Shaping a nanobody against an integrase

The nanobody in this study covers a mostly helical patch of an integrase. One stretch of the patch mixes charged side chains with hydrophobic ones, and another runs from an acidic pair through polar residues to a leucine and a loop.

The target sequence: MHAEVPTIPPVINVDAELDHWRRQHADGALPHNSFGSYVPWIKFACDSLITQPRASNAQRDEMFQTQYALQIMPRLSESQAREFVDRCWQHVYQTSPVRLQDAPRLRA

The starting nanobody: EVQLLESGGGEVQPGGSLRLSCAASGFSIGENILSWYRQAPGKQREWVSTIFPDGSTKYAESVKGRFTISRDNAKNTLYLQMSSLRAEDTAVYYCAKIEVVGLFFLVVVDSWGQGTLVTVKP

This is the structural model for those sequences.
Amino acid sequence: MHAEVPTIPPVINVDAELDHWRRQHADGALPHNSFGSYVPWIKFACDSLITQPRASNAQRDEMFQTQYALQIMPRLSESQAREFVDRCWQHVYQTSPVRLQDAPRLRA
Amino acid sequence: EVQLLESGGGEVQPGGSLRLSCAASGFSIGENILSWYRQAPGKQREWVSTIFPDGSTKYAESVKGRFTISRDNAKNTLYLQMSSLRAEDTAVYYCAKIEVVGLFFLVVVDSWGQGTLVTVKP
């Protein structure tokens, strides 16, 4: 067993992530804001994983803080944006083909 | 090789002033996005201020009106003028070269300085 298992790079389909969150928004699963308020954060979540796939949690915190600080017109509060980004990151990992290989087996 | 070297930190009384400098080499500060960050003991590093190539500036709410970011392109040096200093401003201050990358203009720190300590005595 390896101390760190080698993985293939995650395959991130930005259009699929946008479609997922558009459906979630249409179903009322996101706090009251236009879908356009969430789009930059879906894109940020994807881009951060594409460009910095090995970033630590501290590095991701710094990336988010910097991205939020340098917005021209913020539409979400910092806490709202961060909560949403965490959901976006989690969703990318849940839908990654590499992450789906170890589905639990049920036995009677 | 990109290098950033901060200086000007020290001890100061509340209400006092300091000017931090960041000497840059390996790139032109006038053509790049430059920022100051700070890290208080036991806390995450936090953004303080940014200057853009066009000269426009942004500040964290906690420092607005007290801190001024500026640069001297001829000396390739970034500055942070700090005034009305408070105990909560005590931190190691870092300058940073910011880069925009990726498909959707992701903002990342390309390079960090080593930091300069500012202590505001209680």

Residues are numbered sequentially along each chain, not by an antibody scheme. At the start, the binder's CDR3 loop lies across target residues including Lys43, Asp47 and Gln67, while its framework and CDR2 meet the stretch from Asp61 to Gln71. All structures and outcomes here are computed predictions, not laboratory measurements. Each round makes substitutions in the parent sequence, meaning the best nanobody so far.

1. What happens when CDR3 takes both Gly102 to Arg and Val107 to Gln? Result: the nanobody is far less likely to bind, by the model. In the parent sequence, Gly102 grazes target Asp47 and Thr51, while Val107 rests against target Thr66 and Gln67 and makes a backbone hydrogen bond to the latter. The variant cannot be placed reliably on the target, so there are no new contacts to read, and neither substitution can be singled out.

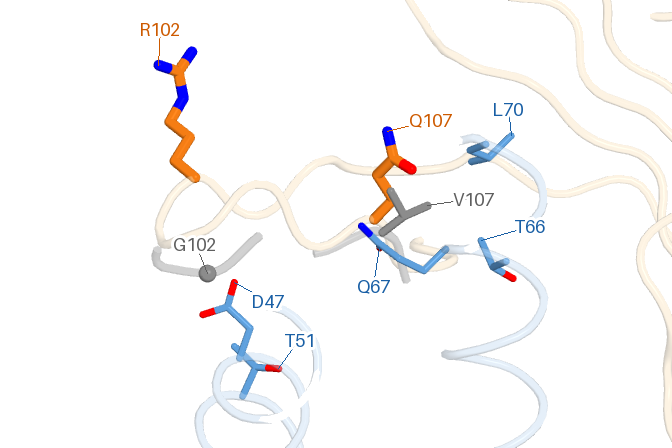
Gly102 to Arg and Val107 to Gln near target Asp47, Thr51, Thr66 and Gln67, with old side chains gray, new ones orange and target residues blue. Dashes in these pictures mark polar contacts in a single prediction; the text follows the consensus of the predictions, so the two can differ.

2. Does Leu103 to Tyr, also in CDR3, make a difference? Result: the modelled interface is about as good as before, and the parent sequence stays. Tyrosine keeps the backbone hydrogen bond to target Asp47 and reaches target Ile50, while binder Lys58 settles against target Leu70. The added contacts bring no clear benefit.

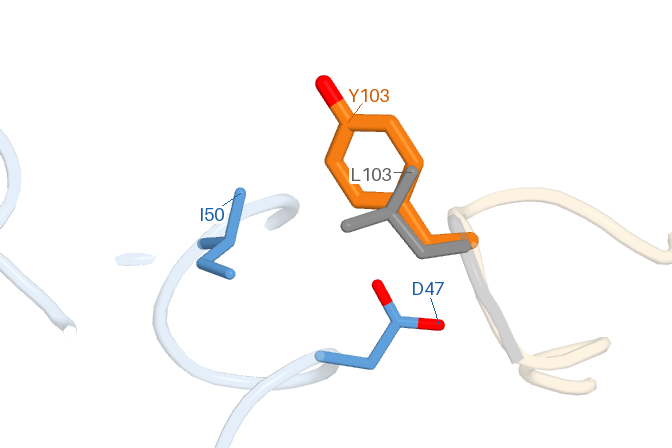
Leu103 to Tyr beside target Asp47 and Ile50.

3. How does Val107 to Phe fare? Result: the modelled interface improves greatly, and this variant becomes the parent sequence. The backbone hydrogen bond to target Gln67 remains, but the side chain now lies against target Gln67 and Leu70 instead of Thr66 and Gln67. Binder Lys58 also gains contact with that leucine. The broad ring probably buries hydrophobic surface that valine is too short to cover.

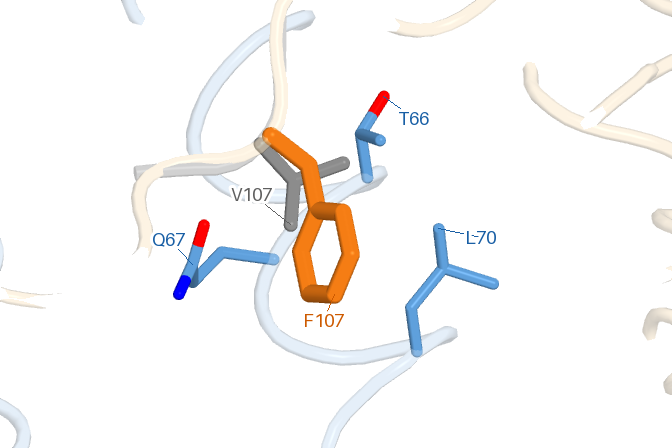
Val107 to Phe with target Thr66, Gln67 and Leu70.

4. What does Leu103 to Asp do? Result: by the model, this variant is less likely to bind, and it is set aside. Both residues make the same backbone hydrogen bond to target Asp47, so the contacts do not explain the loss. A negative charge may be unwelcome so near an acidic target residue.

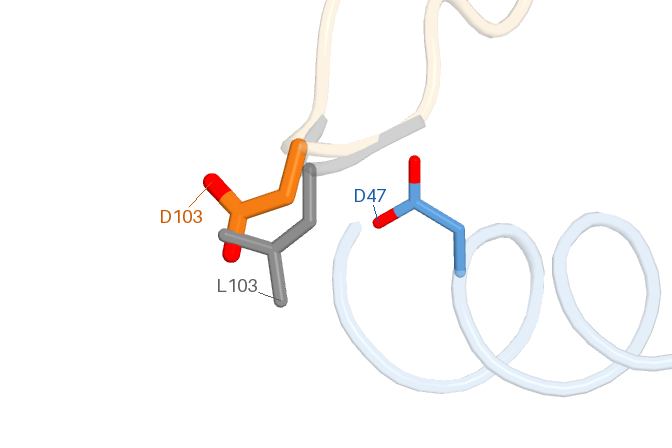
Leu103 to Asp next to target Asp47.

5. What comes of pairing Lys58 to Thr in CDR2 with Phe104 to Ser in CDR3? Result: the modelled interface deteriorates. Lys58 hydrogen bonds to the target backbone at Ala69 and Gln71 and leans on Leu70, whereas threonine only brushes that leucine. Phe104 fits against target Val14, Lys43 and Asp47; serine touches Lys43 and hydrogen bonds to Asp47 but misses Val14. Either shortening could be responsible, and a salt bridge gained between binder Arg45 and target Glu62 does not compensate.

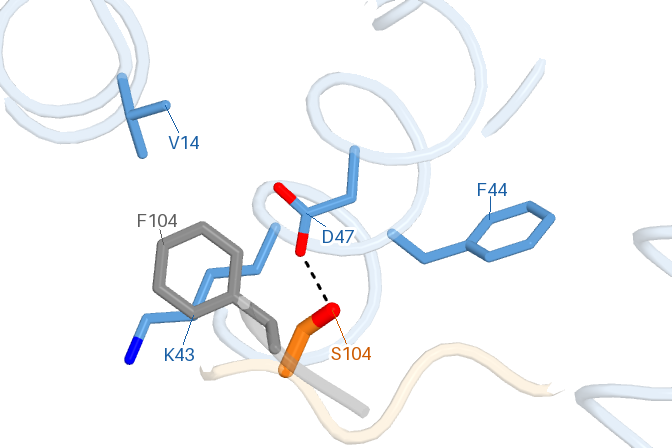
Phe104 to Ser among target Val14, Lys43, Phe44 and Asp47.

6. How about Lys58 to Trp together with Leu103 to Arg? Result: the modelled interface deteriorates sharply. Tryptophan trades the lysine's hydrogen bonds and its contact with target Leu70 for a place against target Ile72. Arg103 keeps the backbone bond to target Asp47. Elsewhere, binder Leu106 leaves target Met63, while binder Arg45 gains the salt bridge to target Glu62. The lost hydrogen bonds are a plausible cause, but neither substitution is tested alone.

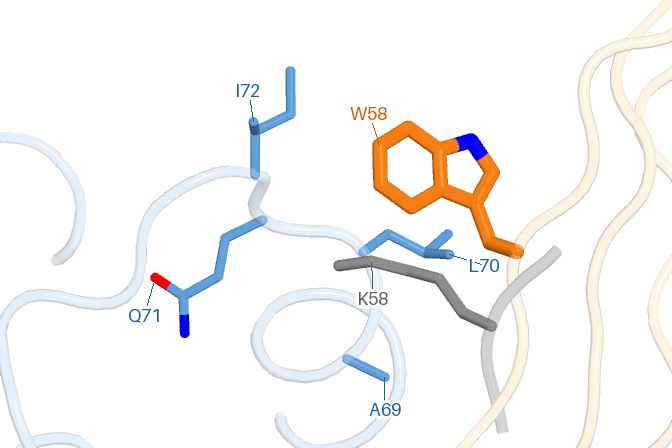
Lys58 to Trp with target Ala69, Leu70, Gln71 and Ile72.

7. What if Leu103 to Asp comes with Phe107 to Tyr? Result: the pair leaves the nanobody less likely to bind, by the model. Asp103 keeps the backbone bond to target Asp47, and Tyr107 meets target Gln67 and Leu70 as phenylalanine does. Binder Leu106 loses touch with target Asp47, and the binder's Arg45 salt bridge appears again. Since Asp103 alone is harmful in round 4, it may account for this decline too.

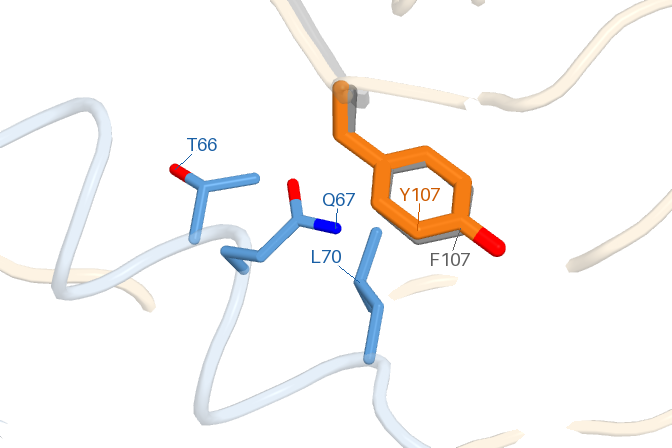
Phe107 to Tyr alongside target Thr66, Gln67 and Leu70.

8. What is the effect of Ile29 to Val in CDR1 plus Val108 to Leu in CDR3? Result: the design is more likely to bind, by the model, and both substitutions enter the parent sequence. Position 29 has no lasting contact with the target before or after. Val108 only skims target Gln52 and Met63, whereas the longer leucine nestles against both. That closer fit is a reasonable explanation, although the paired change cannot establish it.

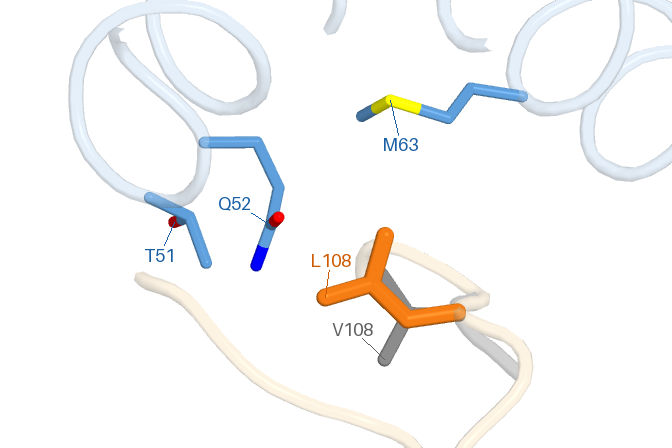
Val108 to Leu near target Thr51, Gln52 and Met63.

9. Where does Phe107 to Leu lead? Result: the modelled interface deteriorates, so phenylalanine stays. Leucine still touches target Gln67 and Leu70 and keeps the backbone bond, though binder Arg45 loses its own backbone hydrogen bond to target Gln65. A flat ring may cover these neighbours more fully than a branched side chain can.

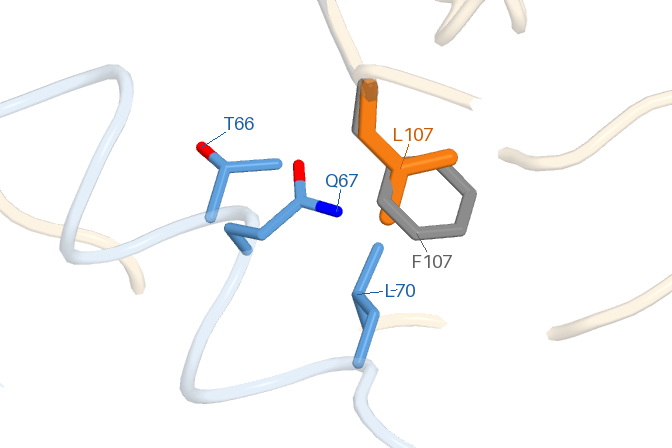
Phe107 to Leu with target Thr66, Gln67 and Leu70.

10. How does the interface respond to Phe104 to Asp? Result: the variant is less likely to bind, by the model. Aspartate forms a salt bridge with target Lys43, but gives up Val14 and brings its negative charge close to Asp47. Backbone hydrogen bonds from binder Arg45 and Leu103 also disappear, as does the contact between binder Leu108 and target Gln52. Lost packing and repulsion seem to outweigh the new ion pair.

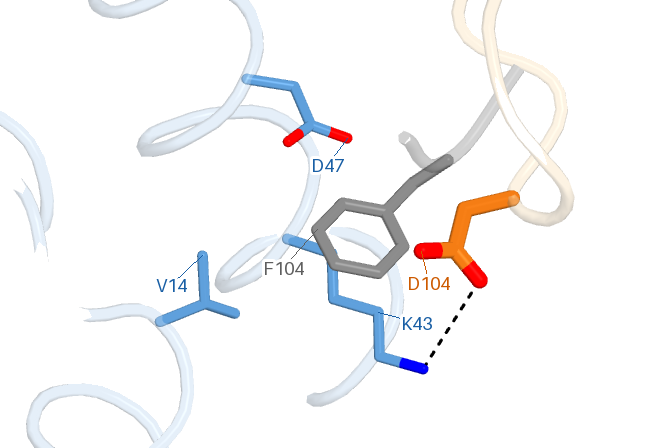
Phe104 to Asp beside target Val14, Lys43 and Asp47.

11. What follows from Phe104 to Arg combined with Phe107 to Trp? Result: by the model, binding becomes far less likely. Trp107 preserves the contacts with target Gln67 and Leu70. Arg104 loses those of the phenylalanine and puts a positive charge near target Lys43, and binder Leu103 no longer bonds to target Asp47. This points toward position 104, though a cost from the bulky tryptophan cannot be excluded.

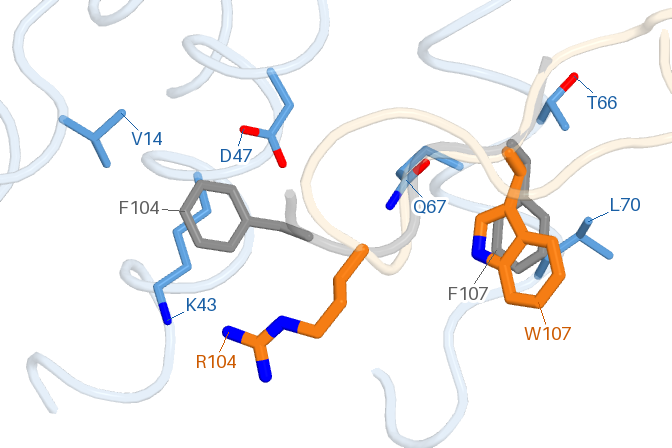
Phe104 to Arg and Phe107 to Trp with target Val14, Lys43, Asp47, Gln67 and Leu70.

12. How do Leu103 to Tyr and Phe104 to Gln behave together? Result: the modelled interface deteriorates. Gln104 retains contact only with target Lys43, and Tyr103 has no stable hold on the target, so neither position bonds to target Asp47 any longer. Tyrosine alone is tolerated in round 2, in an earlier parent sequence, which makes glutamine the likelier cause.

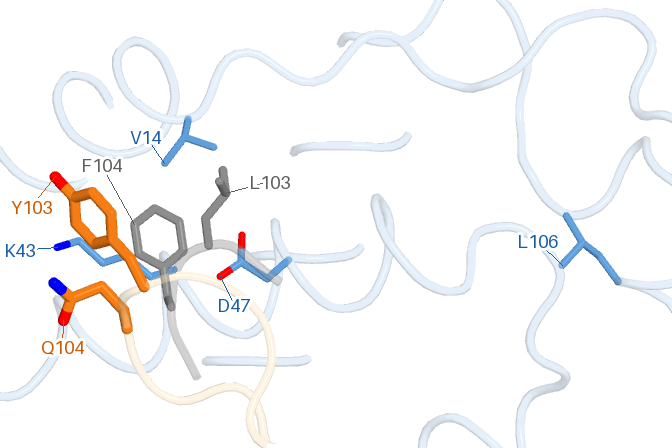
Leu103 to Tyr and Phe104 to Gln near target Val14, Lys43 and Asp47.

13. What does Val29 to Phe bring in CDR1? Result: the nanobody is about as likely to bind as before, by the model, and valine is retained. Neither side chain engages the target consistently, which fits a position lying outside the interface.

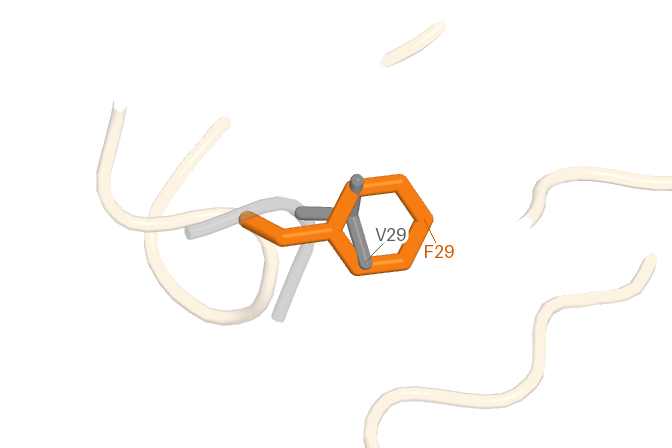
Val29 to Phe, with no target residue near enough to be drawn.

14. What happens with Phe104 to Lys? Result: the modelled interface deteriorates severely. Lysine might in principle pair with target Asp47, yet it finds no steady partner, and the contacts with target Val14, Lys43 and Asp47 all go. Binder Arg45 also loses its backbone bond to target Gln65. Repulsion from target Lys43 may compound the loss of the ring.

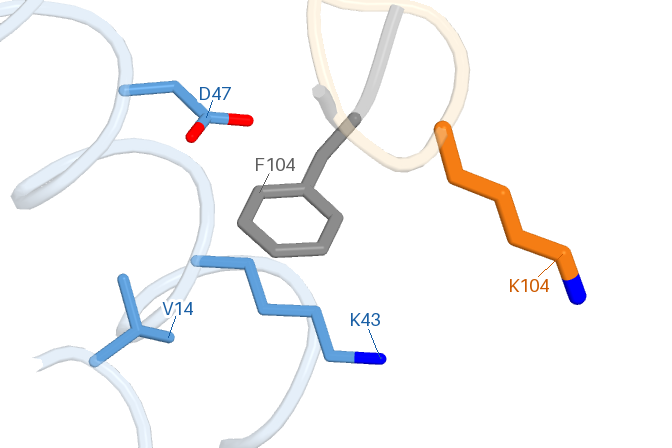
Phe104 to Lys with target Val14, Lys43 and Asp47.

15. How does CDR3 take Phe105 to Gly? Result: the modelled interface improves, and glycine joins the parent sequence. With either residue, the position holds the target only through a backbone hydrogen bond to Gln67, so the contacts leave the gain unexplained. Perhaps glycine lets the loop bend more comfortably, or removes a hydrophobic ring that has no partner on the target.

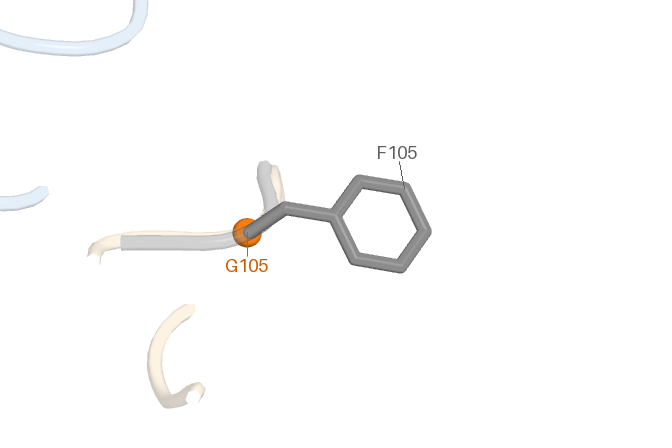
Phe105 to Gly, with no target residue within drawing range.

16. What about Phe104 to Tyr? Result: the modelled interface holds level, and the parent sequence keeps phenylalanine. Tyrosine reproduces the fit against target Val14, Lys43 and Asp47, along with the backbone bond to Asp47. The shared aromatic ring appears to be what matters, with the hydroxyl adding little.

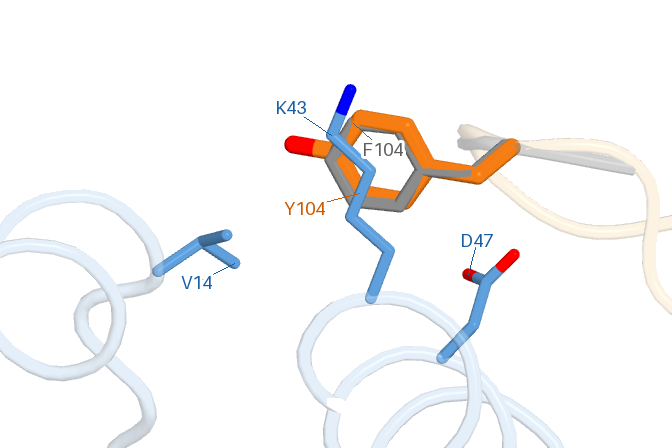
Phe104 to Tyr among target Val14, Lys43 and Asp47.

17. What does Phe107 to Tyr do on its own? Result: by the model, binding is about equally likely, so the parent sequence is unchanged. Tyrosine lies against target Gln67 and Leu70 and preserves the backbone bond to Gln67. Although the background now differs, this supports the view that Asp103 drives the decline in round 7.

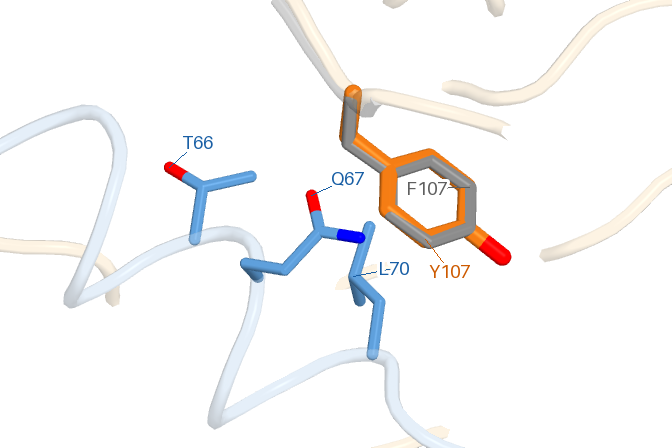
Phe107 to Tyr near target Thr66, Gln67 and Leu70.

18. How does Val101 to Arg, in CDR3, work out alongside Phe104 to Glu? Result: this design is less likely to bind, by the model, and neither substitution is kept. Val101 lightly touches target Asp47 and Thr51, while arginine makes no lasting contact. Glu104 forms a salt bridge with target Lys43 but loses Val14 and Asp47. Binder Gln44 gains packing against target Asp61, and binder Leu108 slips off target Gln52. The pattern resembles round 10, though arginine may share the blame.

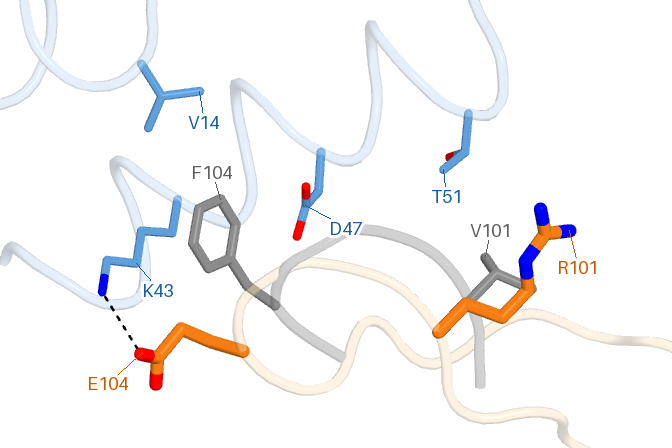
Val101 to Arg and Phe104 to Glu with target Val14, Lys43, Asp47 and Thr51.

The best design overall is the one from round 15, carrying Ile29 to Val, Phe105 to Gly, Val107 to Phe and Val108 to Leu. By the model, it is far more likely to bind than the starting nanobody, and its interface is predicted with confidence.

Its sequence: EVQLLESGGGEVQPGGSLRLSCAASGFSVGENILSWYRQAPGKQREWVSTIFPDGSTKYAESVKGRFTISRDNAKNTLYLQMSSLRAEDTAVYYCAKIEVVGLFGLFLVDSWGQGTLVTVKP

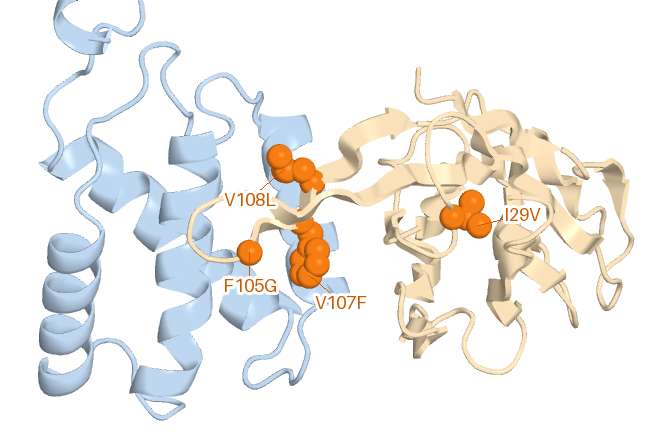
The whole final complex, with the target pale blue, the binder pale orange and side chains that differ from the start shown as orange spheres.

For this target, the predictions favor a CDR3 that combines backbone hydrogen bonds to target Asp47 and Gln67 with well-placed hydrophobic side chains. Binder position 104 does best with Phe or Tyr against target Val14, Lys43 and Asp47, and position 107 with Phe or Tyr against target Gln67 and Leu70. Position 105 contacts the target through its backbone and does better as glycine than as phenylalanine. Leucine at 108 reaches target Gln52 and Met63, though its benefit is seen only together with Val29.

Other binder residues complete the modelled interface. Leu106 sits among target Phe44, Asp47, Ser48 and Thr51. Binder Trp47, Thr50, Phe52 and Lys58 gather around target Leu70, with the lysine also bonding to the target backbone at Gln71. Binder Tyr37, Gln44 and Arg45 supply polar links to target Thr66, Asp61 and Glu62, respectively. Of these supporting residues only Lys58 is varied, always with another substitution and always for the worse, so keeping it is the cautious choice.

The predictions argue against a charge of either sign at binder position 104, especially a positive one, and probably against small or flexible polar residues there. They also disfavor aspartate at 103, and valine or leucine in place of the ring at 107. Even beside the charged Lys43 and Asp47 of the target, they favor an aromatic ring over a salt bridge.